Student: The target is the BH0679 protein from Halalkalibacterium halodurans: MGVTYQVEMNAAIETVFRYVSEEDLMREWQCGFMENIYFHKLEGMKRKGATFVQRIHNGRKVEEYAGEIIAFHRPSFYGVRLESDYLTMEIFYRLIETEAGGTIVHFECIPTFNNWYTKAIRPFLHQSLRTMGRKQLEALKACLEQQWQGMPLESRV

The starting nanobody is: QVQLVESGGGVVQPGRSLRLSCAASGSISNIVQMGWYRQAPGKQRELVASIFVYTGTTNYADSVKGRFTISRDNSKNTMYLQMNSLKPEDTAVYYCYARTFKLPSLVSLTLDDYWGQGTQVTVSS

All structures and outcomes here are computed predictions, with no binding measured.

The first candidate is Asn30Met + Leu109Trp. In the binder, Asn30 of CDR1 grazes target Phe124, and Leu109 of CDR3 rests on target Tyr86. What happens?

Tutor: The predicted effect is neutral, so the starting design remains the parent sequence. Met30 still only grazes Phe124. Trp109 keeps Tyr86 and reaches target Thr118 and Leu125, with no evident benefit.

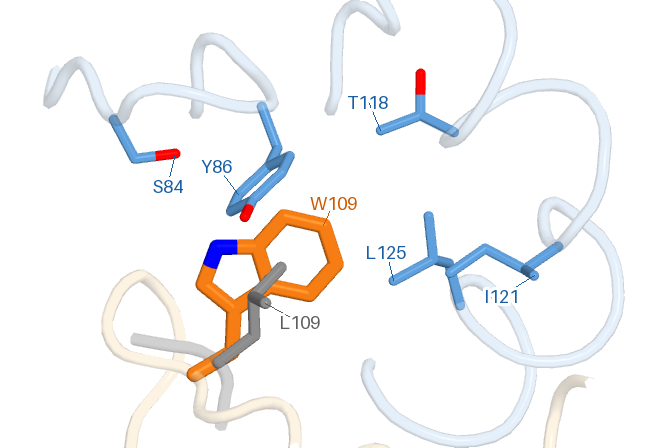
Leu109Trp near target Tyr86, Thr118 and Leu125, with the old side chain gray, the new one orange and the target's residues blue. Dashes in these pictures mark polar contacts in a single prediction; the text goes by what most predictions agree on, which may be fewer bonds.

Student: What about Arg99Phe + Asp112Trp in CDR3? Arg99 brushes target Tyr117, and Asp112 forms a salt bridge with target Arg60.

Tutor: This is expected to be a much weaker binder and is dropped. No reliable placement emerges. Tryptophan cannot form the salt bridge, which may contribute, but either edit could be responsible.

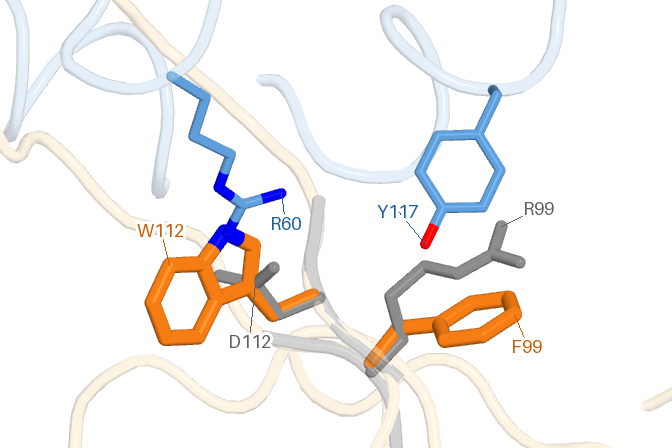
Arg99Phe + Asp112Trp laid onto the parent's pose, with target Arg60 and Tyr117.

Student: Phe52 in CDR2 lies against target Trp116, Tyr117, Ala120 and Ile121. How does Phe52Glu fare?

Tutor: The predicted effect is strongly negative, so Phe52 stays. The binding arrangement becomes uncertain, probably because a charged carboxylate is a poor substitute for a ring on this hydrophobic helical surface.

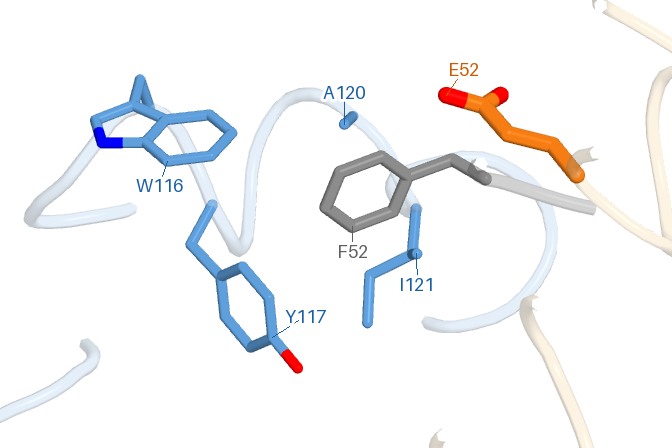
Phe52Glu with target Trp116, Tyr117, Ala120 and Ile121.

Student: And Arg99Val + Val107Lys? Arg99 skims target Tyr117, while Val107, also in CDR3, sits against target Tyr65, Leu82 and Met89.

Tutor: A much weaker binder is expected, and the parent sequence stands. The candidate cannot be placed with confidence. Burying lysine's charge among those largely nonpolar strand residues is a plausible cost, though that edit is not isolated.

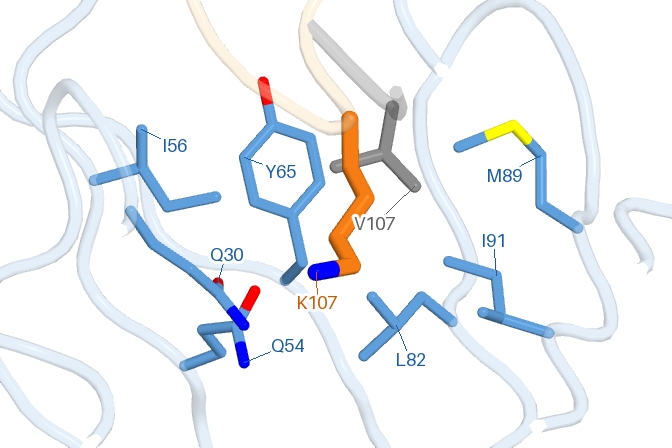
Val107Lys with target Tyr65, Leu82 and Met89.

Student: Next is Gln33Met + Leu106Phe. Gln33 in CDR1 hydrogen-bonds to target Tyr117, and Leu106 in CDR3 nestles among target Ile91, Phe107, Met132 and Gln136.

Tutor: The predicted effect is negative, and neither edit is kept. Met33 loses the hydrogen bond. Phe106 adds target Cys109, Leu129 and Gly133, but binder Val107 loses target Met89. The missing bond or crowding by the ring could outweigh the added packing.

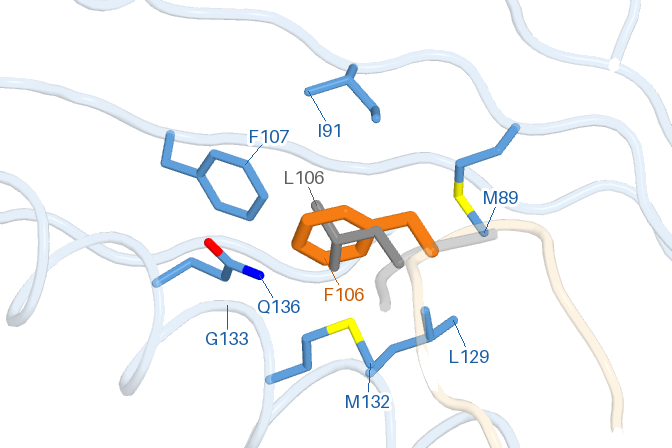
Leu106Phe among target Ile91, Phe107, Leu129, Met132 and Gln136.

Student: What does Leu103Lys + Asp112Lys do? In CDR3, Leu103 touches target Ser128 and Leu129, and Asp112 pairs with target Arg60.

Tutor: It is expected to be a far weaker binder, so it is set aside. There is no dependable pose to inspect. One lysine would put charge on a packing surface and the other could repel Arg60, so both are suspects.

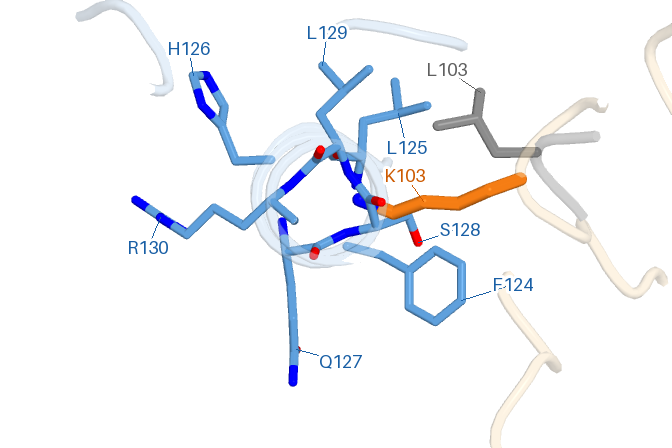
Leu103Lys laid onto the parent's pose, near target Ser128 and Leu129.

Student: Consider Phe101Leu + Lys102Asp in CDR3. Phe101 contacts target Ile121, Phe124 and Leu125, while Lys102 has no lasting partner.

Tutor: Predicted binding is essentially unchanged, as is the parent sequence. Leu101 keeps Phe124 and Leu125, Asp102 stays unengaged, and binder Leu109 picks up target Leu87. The ring at 101 seems dispensable.

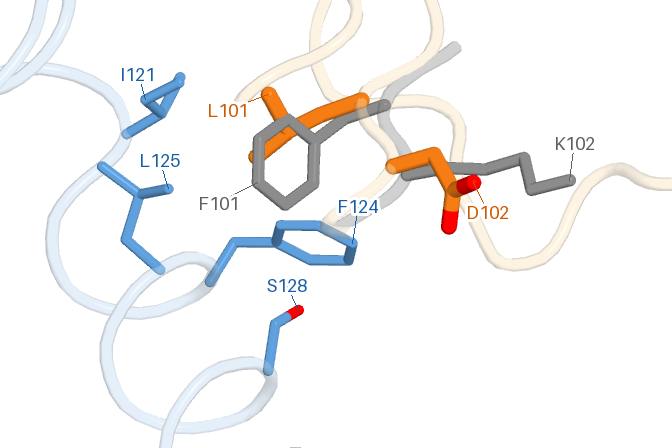
Phe101Leu + Lys102Asp with target Ile121, Phe124 and Leu125.

Student: What about Asp112Gln alone, changing the partner of target Arg60?

Tutor: The predicted effect is negative, so Asp112 is retained. Neutral Gln112 finds no stable contact. This suggests the salt bridge matters, and its loss may explain part of the earlier results with tryptophan and lysine here.

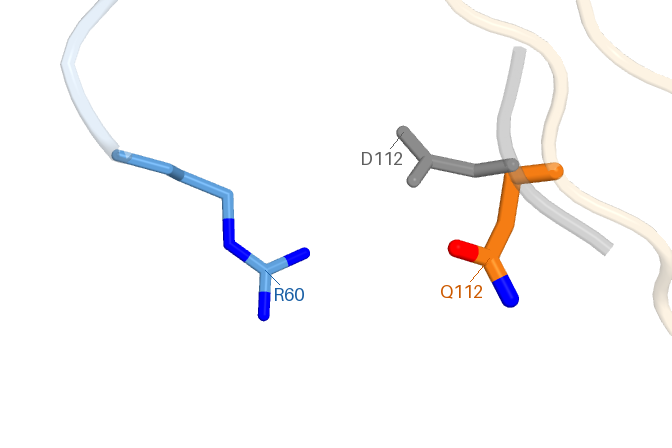
Asp112Gln beside target Arg60.

Student: Then comes Pro104Val + Val107Ile in CDR3. Pro104 touches target Asn58, and Val107 meets target Tyr65, Leu82 and Met89.

Tutor: This candidate is expected to be a stronger binder and becomes the parent sequence. Val104 keeps Asn58. Ile107 keeps Tyr65 and Leu82, trading Met89 for target Glu83, Ser84 and Leu87. Binder Ser108 settles against target Ile56 and Tyr65 but loses its hydrogen bond to target Glu63. Binder Thr110 gains target Asn58, and binder Leu111 leaves target Tyr117. Isoleucine may fill its site better, or removing proline may relax the loop.

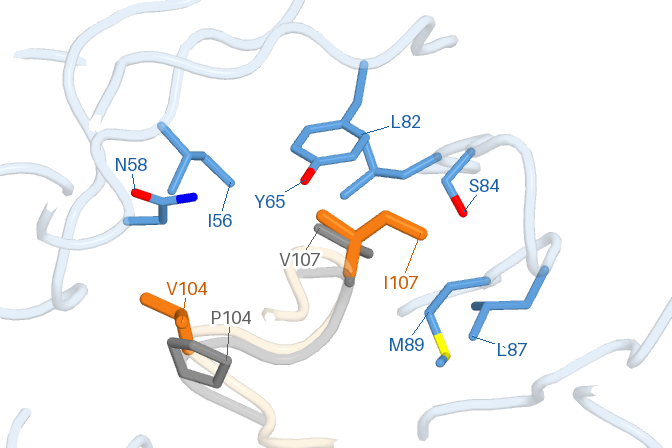
Pro104Val + Val107Ile with target Asn58, Tyr65, Leu82, Ser84 and Leu87.

Student: Binder Phe101 now touches target Tyr117, Ile121, Phe124 and Leu125. What follows from Phe101Ala?

Tutor: The predicted effect is positive, and the edit joins the parent sequence. Ala101 retains only Phe124, but binder Arg99, Ser105 and Leu109 gain target Tyr117, Ile56 and Leu125, respectively. Binder Ser108 and Thr110 give up Ile56 and Asn58. Perhaps a very small side chain lets the loop settle better, which fits the earlier hint from leucine that the ring is unnecessary.

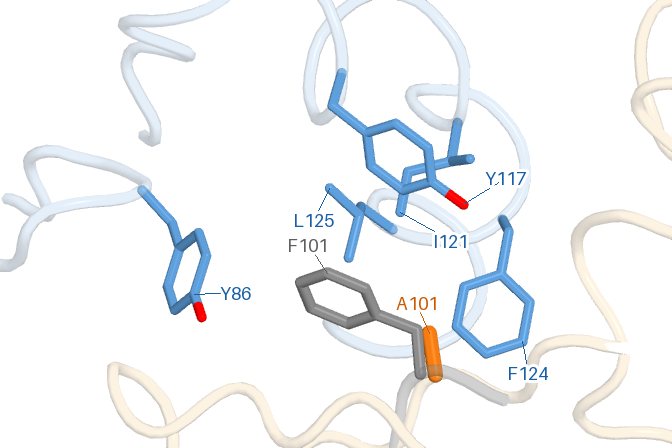
Phe101Ala with target Tyr117, Ile121, Phe124 and Leu125.

Student: How about Ser105Thr, where the CDR3 serine leans on target Ile56?

Tutor: The predicted effect is neutral, and serine stays. Thr105 holds the same contact and binder Leu106 regains target Gln136, so the extra methyl group appears tolerated without helping.

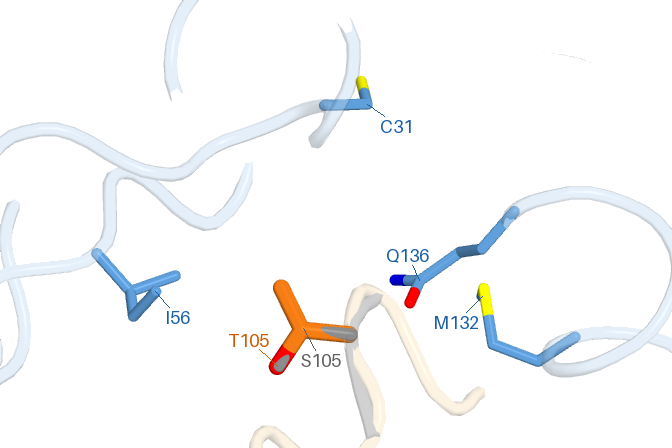
Ser105Thr near target Ile56, Met132 and Gln136.

Student: Take Val32Tyr + Val104Thr. Val32 in CDR1 sits on target Ile121 and Phe124, and Val104 on target Asn58.

Tutor: A much weaker binder is expected, so neither is carried forward. Both new residues keep those partners, but binder Gln33 loses its hydrogen bond to target Tyr117, binder Phe52 loses that same tyrosine, and binder Thr55 leaves target Pro123. Bulky Tyr32 may push its neighbors off the helix.

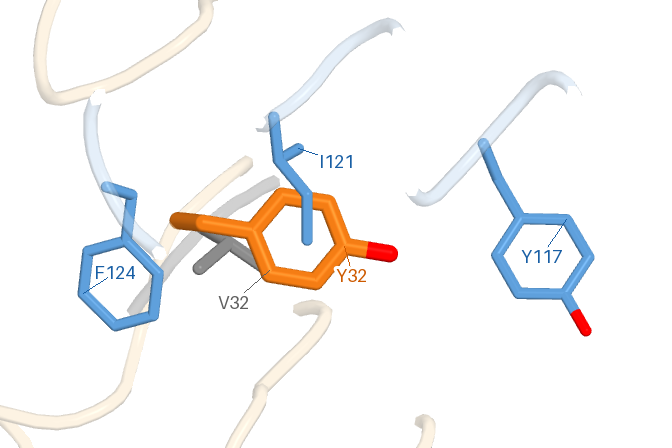
Val32Tyr with target Tyr117, Ile121 and Phe124.

Student: And Val104Thr by itself, at that contact with target Asn58?

Tutor: Binding is predicted to be about the same, so valine remains. The similarly shaped Thr104 keeps Asn58, while binder Leu106 gains target Gln136 and binder Ser108 loses its packing against target Tyr65. This points to Val32Tyr as the cause of the previous loss.

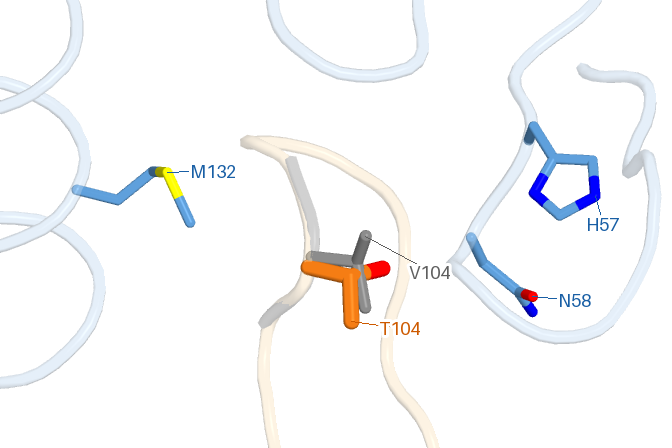
Val104Thr with target His57, Asn58 and Met132.

Student: What of Ser105Phe + Leu109Val? Ser105 touches target Ile56, and Leu109 lies against target Tyr86 and Leu125.

Tutor: The predicted effect is neutral, leaving the parent sequence in place. Phe105 adds target Gln30 and Phe33, whereas Val109 only skims target Leu87 and Leu125, and binder Ser108 stops packing against target Tyr65. Gains and losses may cancel.

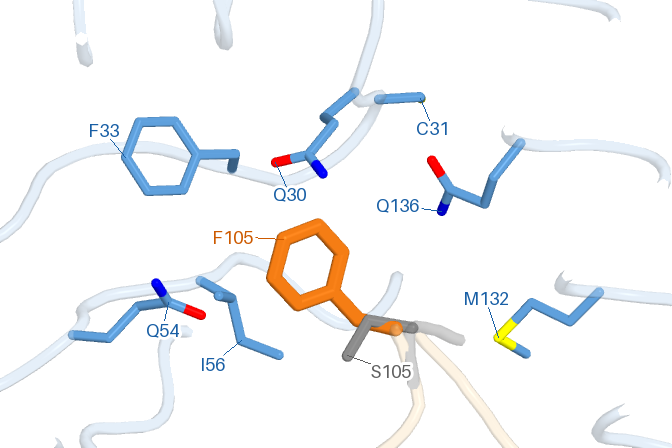
Ser105Phe with target Gln30, Phe33 and Ile56.

Student: How does Thr57Ile + Leu111Phe fare? Thr57 in CDR2 has no consistent contact, and Leu111 in CDR3 now touches target Tyr86 and Tyr117.

Tutor: It is expected to be a stronger binder, and both edits are kept. Ile57 reaches target Ala120, and Phe111 lies on target Tyr117 and Ile121. Binder Thr55 now meets Ala120 and hydrogen-bonds to its backbone, while binder Arg99 loses Tyr117. Better nonpolar coverage of the helix is a likely reason, though neither edit can be credited separately.

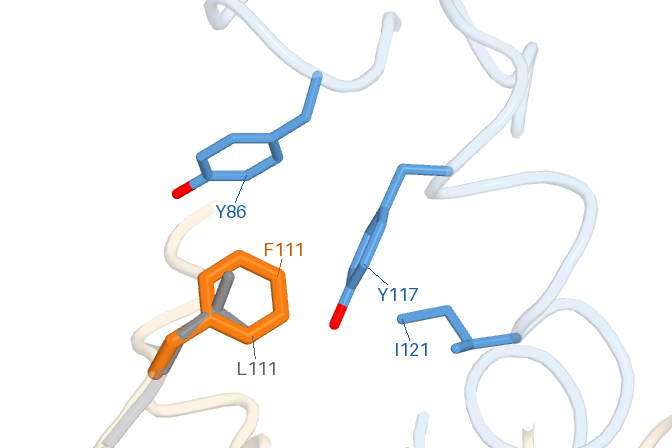
Leu111Phe with target Tyr86, Tyr117 and Ile121.

Student: Which design is best overall?

Tutor: The one carrying Thr57Ile + Phe101Ala + Pro104Val + Val107Ile + Leu111Phe. Its interface is confidently modelled, and it is expected to be a much stronger binder than the start. Its sequence is: QVQLVESGGGVVQPGRSLRLSCAASGSISNIVQMGWYRQAPGKQRELVASIFVYTGITNYADSVKGRFTISRDNSKNTMYLQMNSLKPEDTAVYYCYARTAKLVSLISLTFDDYWGQGTQVTVSS

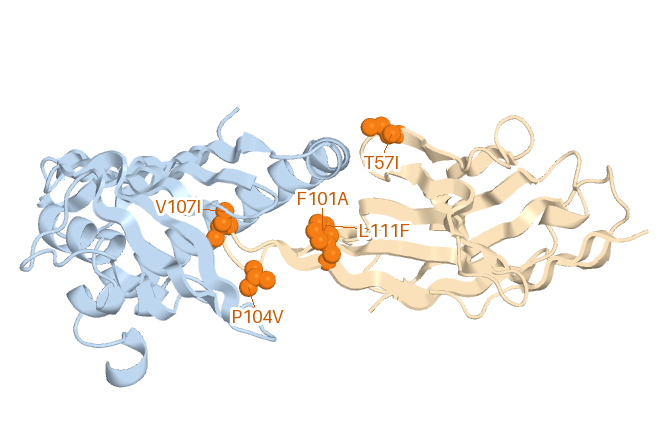
The whole final complex, with the target pale blue, the binder pale orange and side chains that differ from the start as orange spheres.

Student: So what does this target want from a binder?

Tutor: The predictions favor hydrophobic cover over the target's helical stretch from Trp116 to Phe124. The binder supplies it with compact Val32, aromatic Phe52, Tyr54 and Phe111, and Ile57, supported by hydrogen bonds from Gln33 and Thr55.

In CDR3, they favor a small residue at 101 and aliphatic side chains at 103, 106, 107 and 109, with Leu106 and Ile107 reaching the target's strands. An acidic residue at 112 suits target Arg60. Binder positions 104 and 105 accept conservative edits.

They argue against charge at 52, a large ring at 32 and removing the acid at 112. Paired edits also cast doubt on lysine at 103 or 107, and on losing Gln33 while enlarging Leu106. Extra contacts alone do not ensure stronger predicted binding, since a side chain apparently must also leave its neighbors room to fit.